Researcher: The target is the GIY-YIG domain of UvrABC system protein C from Methanosarcina acetivorans.

Target sequence: HLPGCYLFKDEEGVVLYVGKAKDLKKRVSSYFQKRDHDPKTTSLVQAARGLDFIVTNTEVEALLLENTLIKKHWPRYNI

Starting antibody Fv, numbered sequentially along each chain: VH: EVQLVESGAEVKKPGSSVKVSCKASGDTSKRYSTSWVRQAPGQGLEWMGGILAYLGMTNYAQKFQGRVTITADESTSTAYMELSSLRSEDTAVYYCARVLRDDDDDGPGPGGLHVWGQGTTVTVSS VL: QSALTQPASVSGSLGQSVTISCTGSSSNLGGGTHVSWYQQHPGKAPNLMIYDGNRASGVSNRFSGSKSGNTASLTISGLQAEDEADYYCSSLGLRQKWVFGGGTKLTVL

This is the structural model for those sequences.
């Protein structure tokens, strides 16, 4: 039950998507479960080759960190 | 459901500036991005730049860097594109276009420009 | 010159299939890049047809998109008169920079 941000990356280490979660393990695991994803989620999972996490102390800190990471990287999937 | 309405046609002299507005109506997300795309007569589509309003982030095509300014007013759901130092080559139809995003979707956004304005004709002549 | 290369024109007969190509580099079309396709009739705004190989809402299943290597393809089957239009590919690059191809005029014979 750790809040924080996760970063999907391509083979070259370029950040593809930044997300936040109340529970990092649960949220990230949902991307790899055998179920129908919508087209944009499927595209992200197919493109991703790496995954990083940043744990925060609170959900508010996760939200602020998410905004900072999106501003830094402006990832292809954070449209 | 979402509609983009642009401001009316403009006739401008070389060296002046134009500011085109793009107002969104319908049920829209606060996490939207708006792009500006122009098309000169008989030519293709050319991306000029875009804005992600809720984070105040802009980016511009290198060709327009220094001449284009894109802004947004979230209270009126309106984006603006201002192009300065106009030349005859800037005669074109200027479109705004938006990626649709649902606030209930906390996953990745779609990779296409889903909604387009009707276009604003800007004519630059002496 | 456009960073994405499309043929200037293609033609096909009513009821046949046609494929429009869009070629770029590894950086703007290869790997995990996103490709979208737009249809534009004269005097009208562009209309999104395909994004990441998926049809936009309301788009006929006669339209399909694919990508292999640095080339994306739009295929239109069962050609109809109303398919006569200009078609543009586009990619979404780093830092949300969109790039458009030069466009392809489709003539239905």
């Amino acid at each position: 039950h750790l809040p924080g941000c996760y970063l999907f990356k391509d083979e070259e280490g370029v950040v593809l998507y930044v997300g936040k979660a109340k529970d990092l393990k649960k949220r990230v695991s949902s991307y790899f479960q055998k179920r129908d994803h919508d087209p944009k989620t499927t595209s992200l999972v197919q493109a991703a080759r790496g995954l990083d996490f940043i744990v925060t102390n609170t959900e508010v800190e996760a939200l602020l960190l998410e905004n900072t990471l999106i501003k830094k990287h402006w990832p292809r999937y954070n449209i | 459901e979402v509609q983009l309405v642009e401001s009316g046609a403009e006739v401008k002299k070389p060296g002046s500036s134009v500011k085109v507005s793009c107002k969104a109506s319908g049920d829209t997300s606060k996490r939207y991005s708006t792009s500006w795309v122009r098309q000169a007569p008989g030519q293709g589509l050319e991306w000029m730049g875009g804005i992600l309003a809720y984070l105040g982030m802009t980016n511009y095509a290198q060709k327009f860097q220094g001449r284009v300014t894109i802004t947004a007013d979230e209270s009126t759901s309106t984006a603006y594109m201002e192009l300065s130092s106009l030349r005859s080559e800037d005669t074109a139809v200027y479109y705004c276009a938006r990626v649709l995003r649902d606030d209930d979707d906390d996953g990745p956004g779609p990779g296409g420009l889903h909604v387009w304005g009707q276009g604003t004709t800007v004519t630059v002549s002496s | 010159q456009s960073a994405l290369t499309q043929p200037a024109s293609v033609s096909g007969s009513l009821g046949q299939s046609v494929t429009i190509s869009c070629t770029g580099s590894s950086s703007n079309l290869g790997g995990g890049t996103h490709v979208s396709w737009y249809q534009q009739h004269p005097g009208k705004a562009p209309n999104l047809m395909i994004y990441d190989g998926n049809r936009a809402s309301g788009v006929s299943n006669r339209f399909s998109g694919s990508k292999s290597g640095n080339t994306a393809s739009l295929t239109i089957s069962g050609l109809q008169a109303e398919d006569e239009a200009d078609y543009y590919c586009s990619s979404l690059g780093l830092r949300q920079k969109w790039v458009f191809g030069g466009g392809t005029k489709l003539t239905v014979l």

Modeller: All structures and binding outcomes here are computed predictions, not measurements.

Researcher: VH Gly107 and Gly109 make backbone hydrogen bonds to target Tyr17 and Tyr77, respectively. Can you tell me whether VH G107F with G109S damages the interface?

Modeller: No, binding likely holds. Phe107 keeps its bond and rests against target Arg27 and Tyr31, while Ser109 trades its bond for contact with target Ile79. The starting design remains the running best.

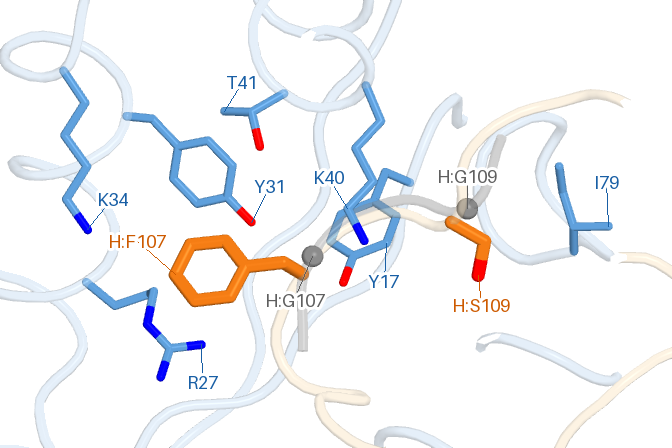
VH G107F and G109S near target Tyr17, Arg27, Tyr31 and Ile79, with old side chains gray, new ones orange and target residues blue. Throughout, dashed lines are the polar contacts of just the one model drawn; the description keeps to bonds found in a majority of the models.

Researcher: VH Arg31 forms a salt bridge with target Glu66, near the like-charged Lys20, and the VL Gly32 backbone bonds to target Arg76. Does VH R31M with VL G32Q hurt binding?

Modeller: Yes, predicted binding weakens. No reliable pose emerges, so the loss of the salt bridge is only a possible cause.

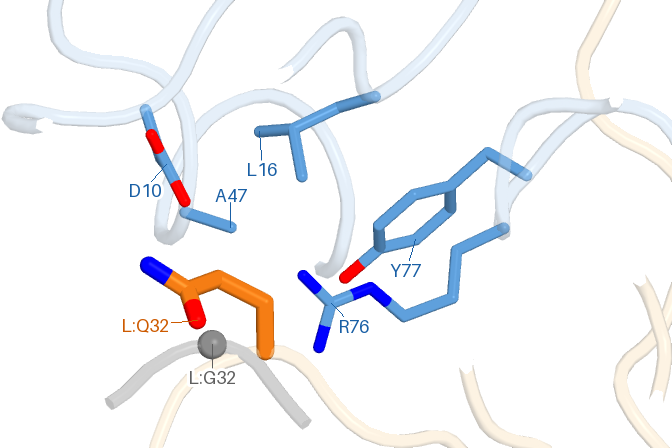
VL G32Q near target Ala47, Arg76 and Tyr77.

Researcher: VH Asn59 touches target Trp74, and VH Val99 touches target Ile79. Before I order VH N59W with V99S, does the pair hurt?

Modeller: Yes, binding is expected to suffer. The binder's placement is too uncertain to blame either substitution.

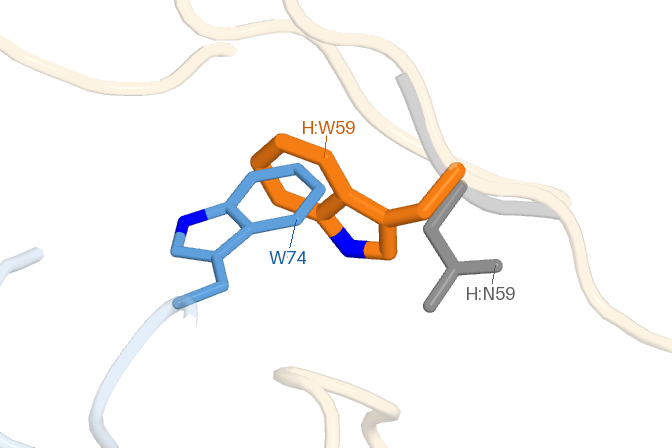
VH N59W, overlaid on the earlier pose, beside target Trp74.

Researcher: VL Asn54 touches target Pro39. VL Gln96 lies against target Trp74 and bonds to the Pro75 and Asn78 backbones. Would VL N54Y with Q96Y damage the interface?

Modeller: No, it likely benefits binding greatly, and this becomes the running best. Tyr54 covers target Pro39 and Thr42. Tyr96 keeps the Pro75 bond and spans target Trp74, Pro75 and Ile79, while VL His34, Arg95 and Trp98 gain contacts. Broad rings probably suit these largely nonpolar patches, though neither earns the credit alone.

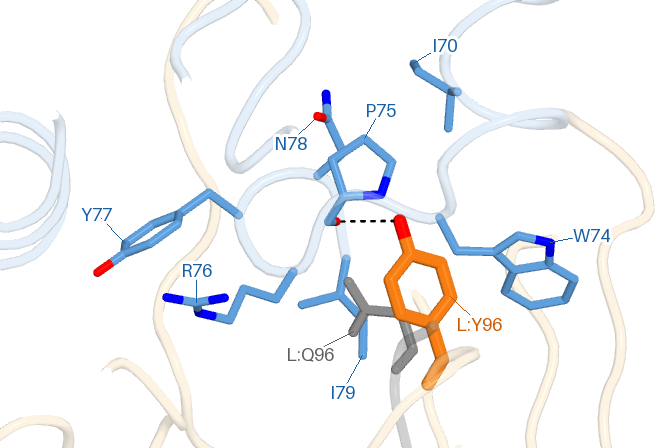
VL Q96Y near target Trp74, Pro75 and Ile79.

Researcher: VL Leu92 also meets target Ile79, alongside that new tyrosine. Does VL L92Q with Y96I hurt binding?

Modeller: Yes, predicted binding falls sharply, with no dependable pose. Taking nonpolar surface away from target Ile79 is a plausible cause.

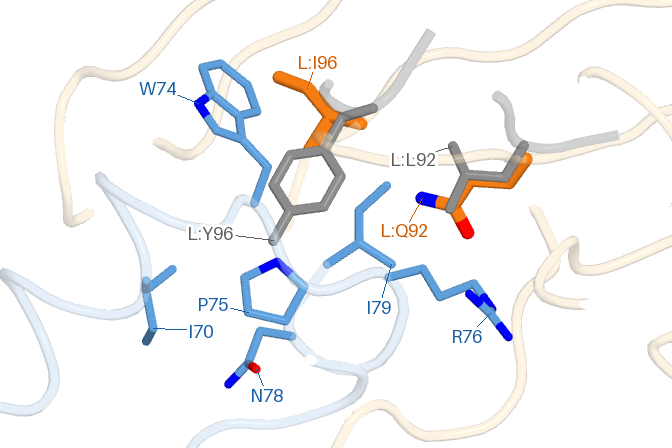
VL L92Q and Y96I, overlaid on the earlier pose, near target Trp74, Pro75 and Ile79.

Researcher: VH Pro110 touches target Lys40. VL His34 contacts target Arg76 and Tyr77, bonding to the Arg76 backbone. Before I order VH P110Y with VL H34F, does it cost binding?

Modeller: No, it is predicted to help, and both substitutions join the running best. Tyr110 still meets Lys40, and Phe34 retains both neighbours without the hydrogen bond. These contacts do little to explain the gain.

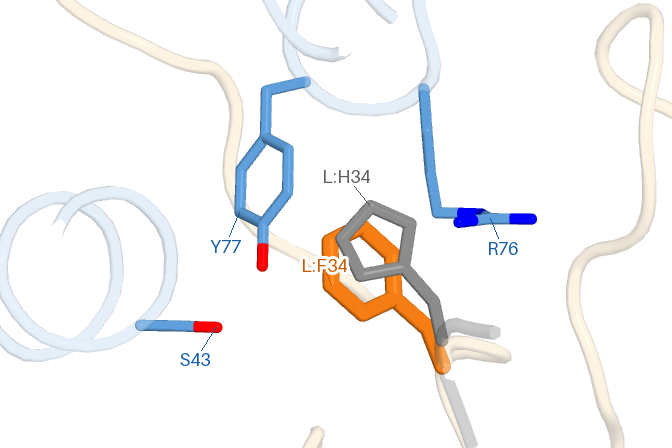
VL H34F near target Ser43, Arg76 and Tyr77.

Researcher: VH Asp102 now forms a salt bridge with target Lys40, near the like-charged Asp38, and VH Gly107 grazes target Tyr17 and Arg27. Would VH D102Y with G107F damage the interface?

Modeller: Yes, binding likely suffers badly. Phe107 reaches target Arg27, Tyr31 and His37, but Tyr102 finds no stable partner and VH Gly109 loses its backbone bond. G107F is tolerated in the earlier pairing, so the lost salt bridge may be responsible, though the backgrounds differ.

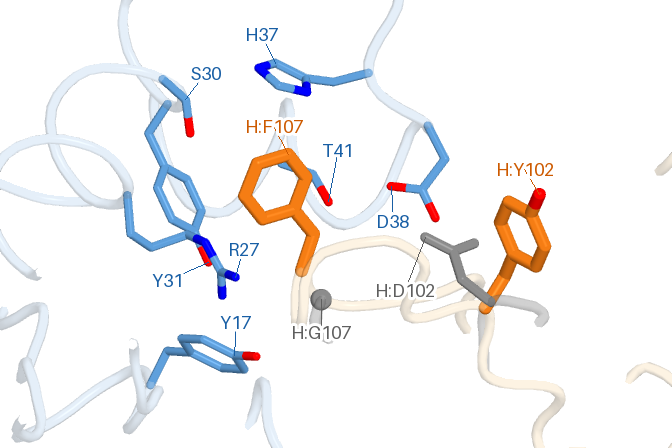
VH D102Y and G107F near target Arg27, Tyr31, His37 and Asp38.

Researcher: VH Gly109 bonds backbone to backbone with target Tyr77, and VL Thr33 just brushes target Arg76. Does VH G109N with VL T33N hurt binding?

Modeller: No, predicted binding improves, making this the running best. Asn109 keeps that bond and adds others to target Lys40 and the Ile79 backbone, while Asn33 bonds to Arg76. The VH Leu100 backbone also engages Lys40, which loses its bridge to VH Asp102. The short amides seem well placed to satisfy the target's polar groups.

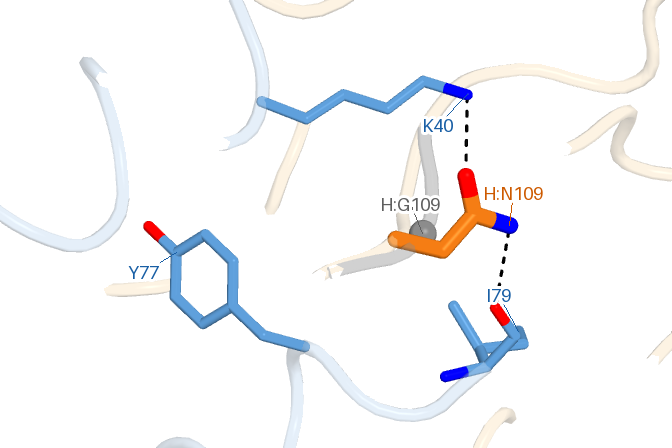
VH G109N near target Lys40, Tyr77 and Ile79.

Researcher: VH Pro108 nestles among target Tyr17, Tyr31, Thr41, Leu44 and Tyr77. VH Tyr110 now contacts target Lys40, Ser43 and Tyr77, hydrogen bonding to Ser43. Before I order VH P108L with Y110F, does the pair hurt?

Modeller: Yes, modelled binding drops steeply, leaving no trustworthy pose. Losing proline's rigidity, tyrosine's hydroxyl or both could account for it.

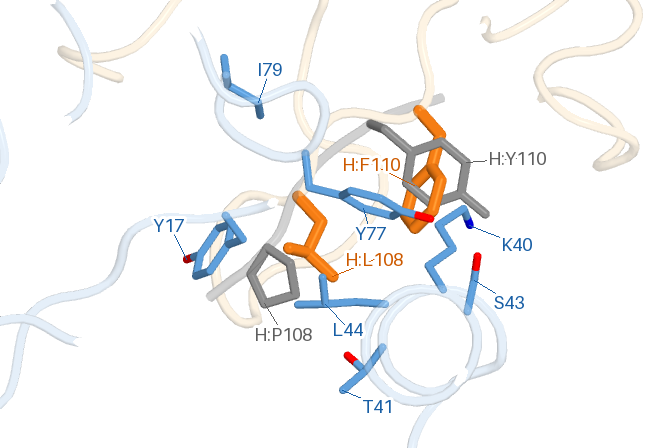
VH P108L and Y110F near target Tyr17, Ser43, Leu44 and Tyr77.

Researcher: VH Asn109 and Tyr110 both hold target Lys40 and Tyr77. Would VH N109A with Y110P damage the interface?

Modeller: Yes, binding likely suffers. Ala109 keeps the Tyr77 backbone bond and touches target Ile79, while Pro110 meets only Lys40. The vanished hydrogen bonds to target Lys40, Ser43 and Ile79 probably matter.

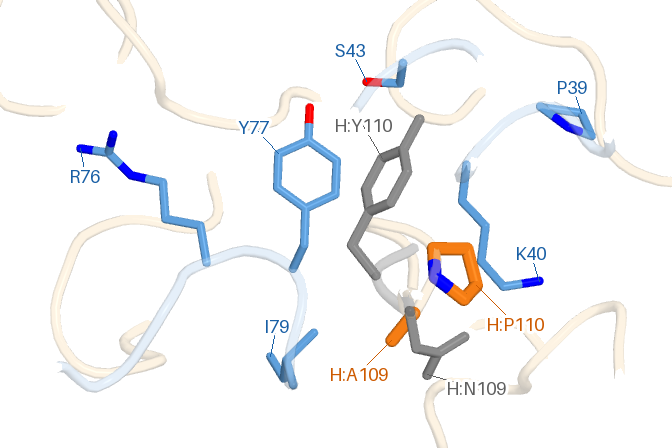
VH N109A and Y110P near target Lys40, Ser43, Tyr77 and Ile79.

Researcher: From those same contacts, does VH N109G with Y110P hurt binding?

Modeller: Yes, the predicted loss is large. Both residues only skim the target. This variant differs from the previous one only at VH position 109, suggesting that flexible glycine steadies the loop less well than alanine.

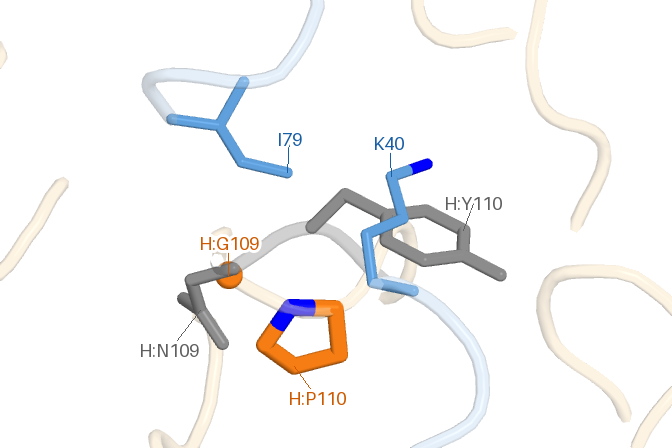
VH N109G and Y110P near target Lys40 and Ile79, with the old binder overlaid on the new pose.

Researcher: VH Leu55 lies against target Asn67, Ile70 and Lys71, and VH Met57 against target Ile70, Lys71 and Trp74. Before I order VH L55V with M57Q, does it cost binding?

Modeller: Yes, binding is expected to weaken. Val55 keeps the same partners, while Gln57 bonds to the Lys71 backbone but leaves Ile70. This helix face may prefer fuller nonpolar coverage.

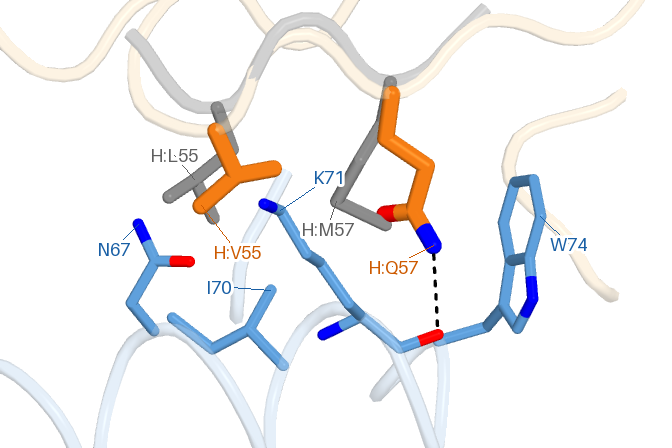
VH L55V and M57Q near target Asn67, Ile70, Lys71 and Trp74.

Researcher: The VL Gly32 backbone bonds to target Arg76, and VL Asp52 hardly reaches target Ser43. Would VL G32A with D52L damage the interface?

Modeller: No, binding likely holds, and the running best is unchanged. Leu52 settles against target Pro39, Lys40 and Ser43, but Ala32 loses the bond and VH Tyr110 gives up packing with Lys40 and Ser43. Gains and losses may cancel.

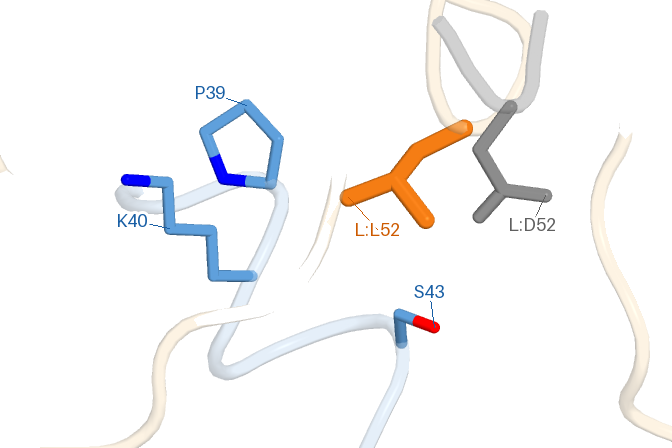
VL D52L near target Pro39, Lys40 and Ser43.

Researcher: VH Tyr110 spans target Lys40, Ser43 and Tyr77, and VL Tyr96 spans target Trp74, Pro75 and Ile79. Does VH Y110P with VL Y96N hurt binding?

Modeller: Yes, predicted binding is much weaker. Pro110 retains only Lys40, and Asn96 loses Pro75 altogether. The smaller side chains probably cannot bridge these surfaces.

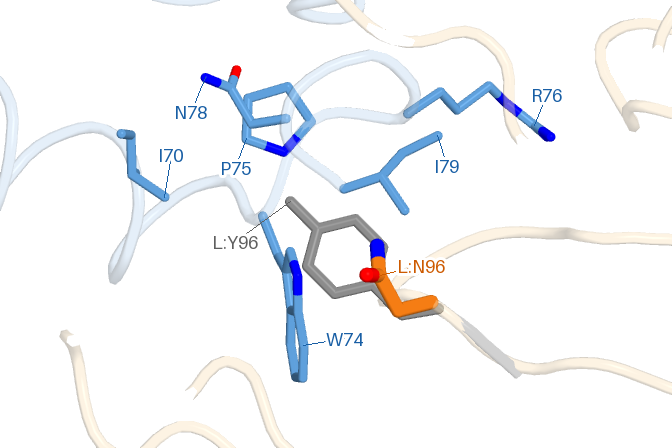
VL Y96N near target Trp74, Pro75 and Ile79.

Researcher: Take the same tyrosines and contacts. Before I order VH Y110S with VL Y96R, does that hurt?

Modeller: Yes, binding is expected to suffer heavily. There is no credible pose to inspect, but removing both rings is again a reasonable suspect.

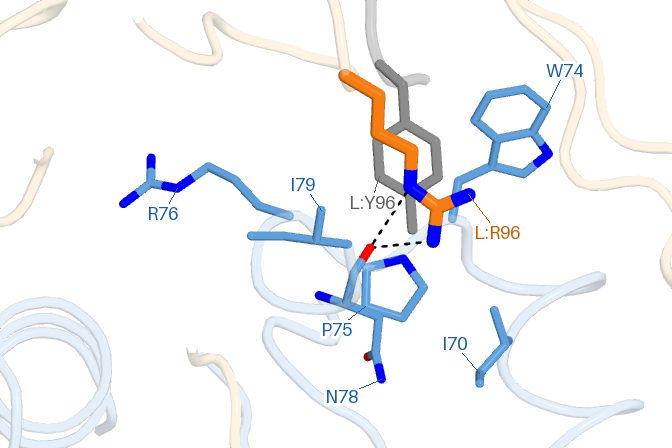
VL Y96R near target Trp74, Pro75 and Arg76.

Researcher: VH Asn109 bonds to target Lys40, Tyr77 and Ile79, and VL Tyr54 rests on target Pro39. Would VH N109K with VL Y54Q damage the interface?

Modeller: Yes, binding likely suffers greatly. The geometry is unresolved, though a positive charge beside Lys40 and the loss of the ring on Pro39 could both contribute.

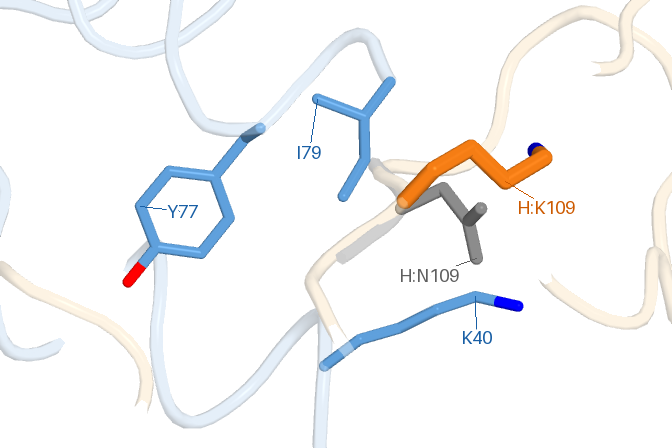
VH N109K near target Lys40, Tyr77 and Ile79.

Researcher: VH Asp102 now only grazes target Lys40, while VL Tyr54 covers target Pro39. Does VH D102E with VL Y54S hurt binding?

Modeller: Yes, modelled binding falls a long way. Neither new residue keeps a lasting contact, and VH Leu100 and Asn109 each lose a hydrogen bond. Uncovering Pro39 seems the likelier cause, but this variant does not isolate it.

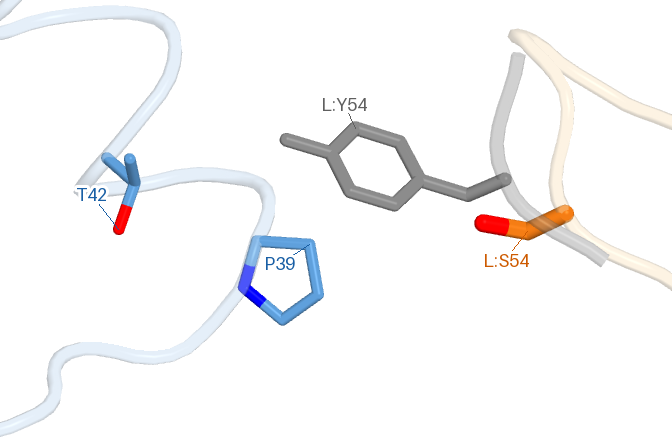
VL Y54S near target Pro39 and Thr42.

Researcher: VH Leu55 contacts target Asn67, Ile70 and Lys71, and VH Tyr110 bonds to target Ser43 beside Lys40 and Tyr77. Before I order VH L55I with Y110W, does the pair hurt?

Modeller: Yes, predicted binding declines. Both keep their packing partners, but Trp110 lacks the Ser43 bond, and VH Ser33 leaves target Ile79. The missing hydroxyl or isoleucine's different branching may be responsible.

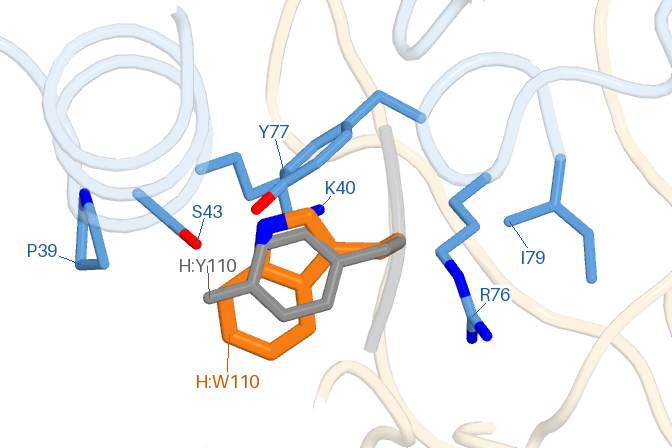
VH Y110W near target Lys40, Ser43 and Tyr77.

Researcher: Which design comes out best overall?

Modeller: The one carrying VH G109N and P110Y with VL T33N, H34F, N54Y and Q96Y. It is predicted to bind far better than the start, with a confidently modelled interface.

Final sequence: VH: EVQLVESGAEVKKPGSSVKVSCKASGDTSKRYSTSWVRQAPGQGLEWMGGILAYLGMTNYAQKFQGRVTITADESTSTAYMELSSLRSEDTAVYYCARVLRDDDDDGPNYGGLHVWGQGTTVTVSS VL: QSALTQPASVSGSLGQSVTISCTGSSSNLGGGNFVSWYQQHPGKAPNLMIYDGYRASGVSNRFSGSKSGNTASLTISGLQAEDEADYYCSSLGLRYKWVFGGGTKLTVL

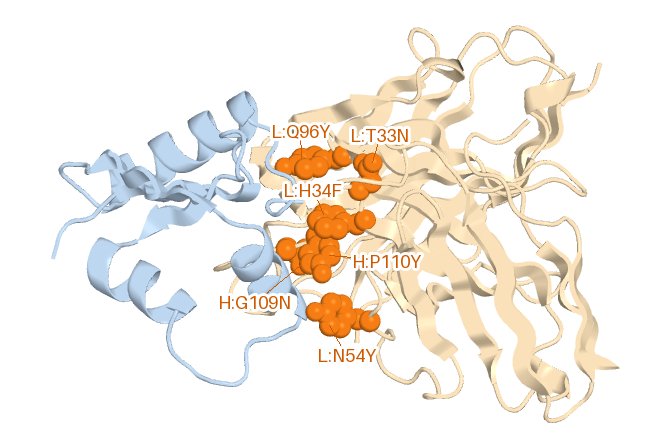
The whole final complex, with the target pale blue, the binder pale orange and side chains that differ from the start as orange spheres.

Researcher: What does this target want from a binder?

Modeller: The predictions favor aromatic coverage: tyrosine at VL 96 over target Trp74, Pro75 and Ile79, tyrosine at VL 54 on target Pro39, and phenylalanine at VL 34 against target Arg76 and Tyr77. At VH 110 they favor tyrosine, which both packs and bonds to target Ser43. Asparagines at VH 109 and VL 33 appear to suit target Lys40 and Arg76, respectively.

They also favor keeping VH Pro108 among the target's tyrosines, VH Leu55 and Met57 around target Ile70, VL Leu92 on target Ile79, and VH Arg31 paired with target Glu66. Since the substitutions come in pairs, most single-position preferences are inferences. On that footing, avoid replacing the binder's interface tyrosines with small or charged residues, putting glycine or lysine at VH 109, or making the nonpolar contacts polar.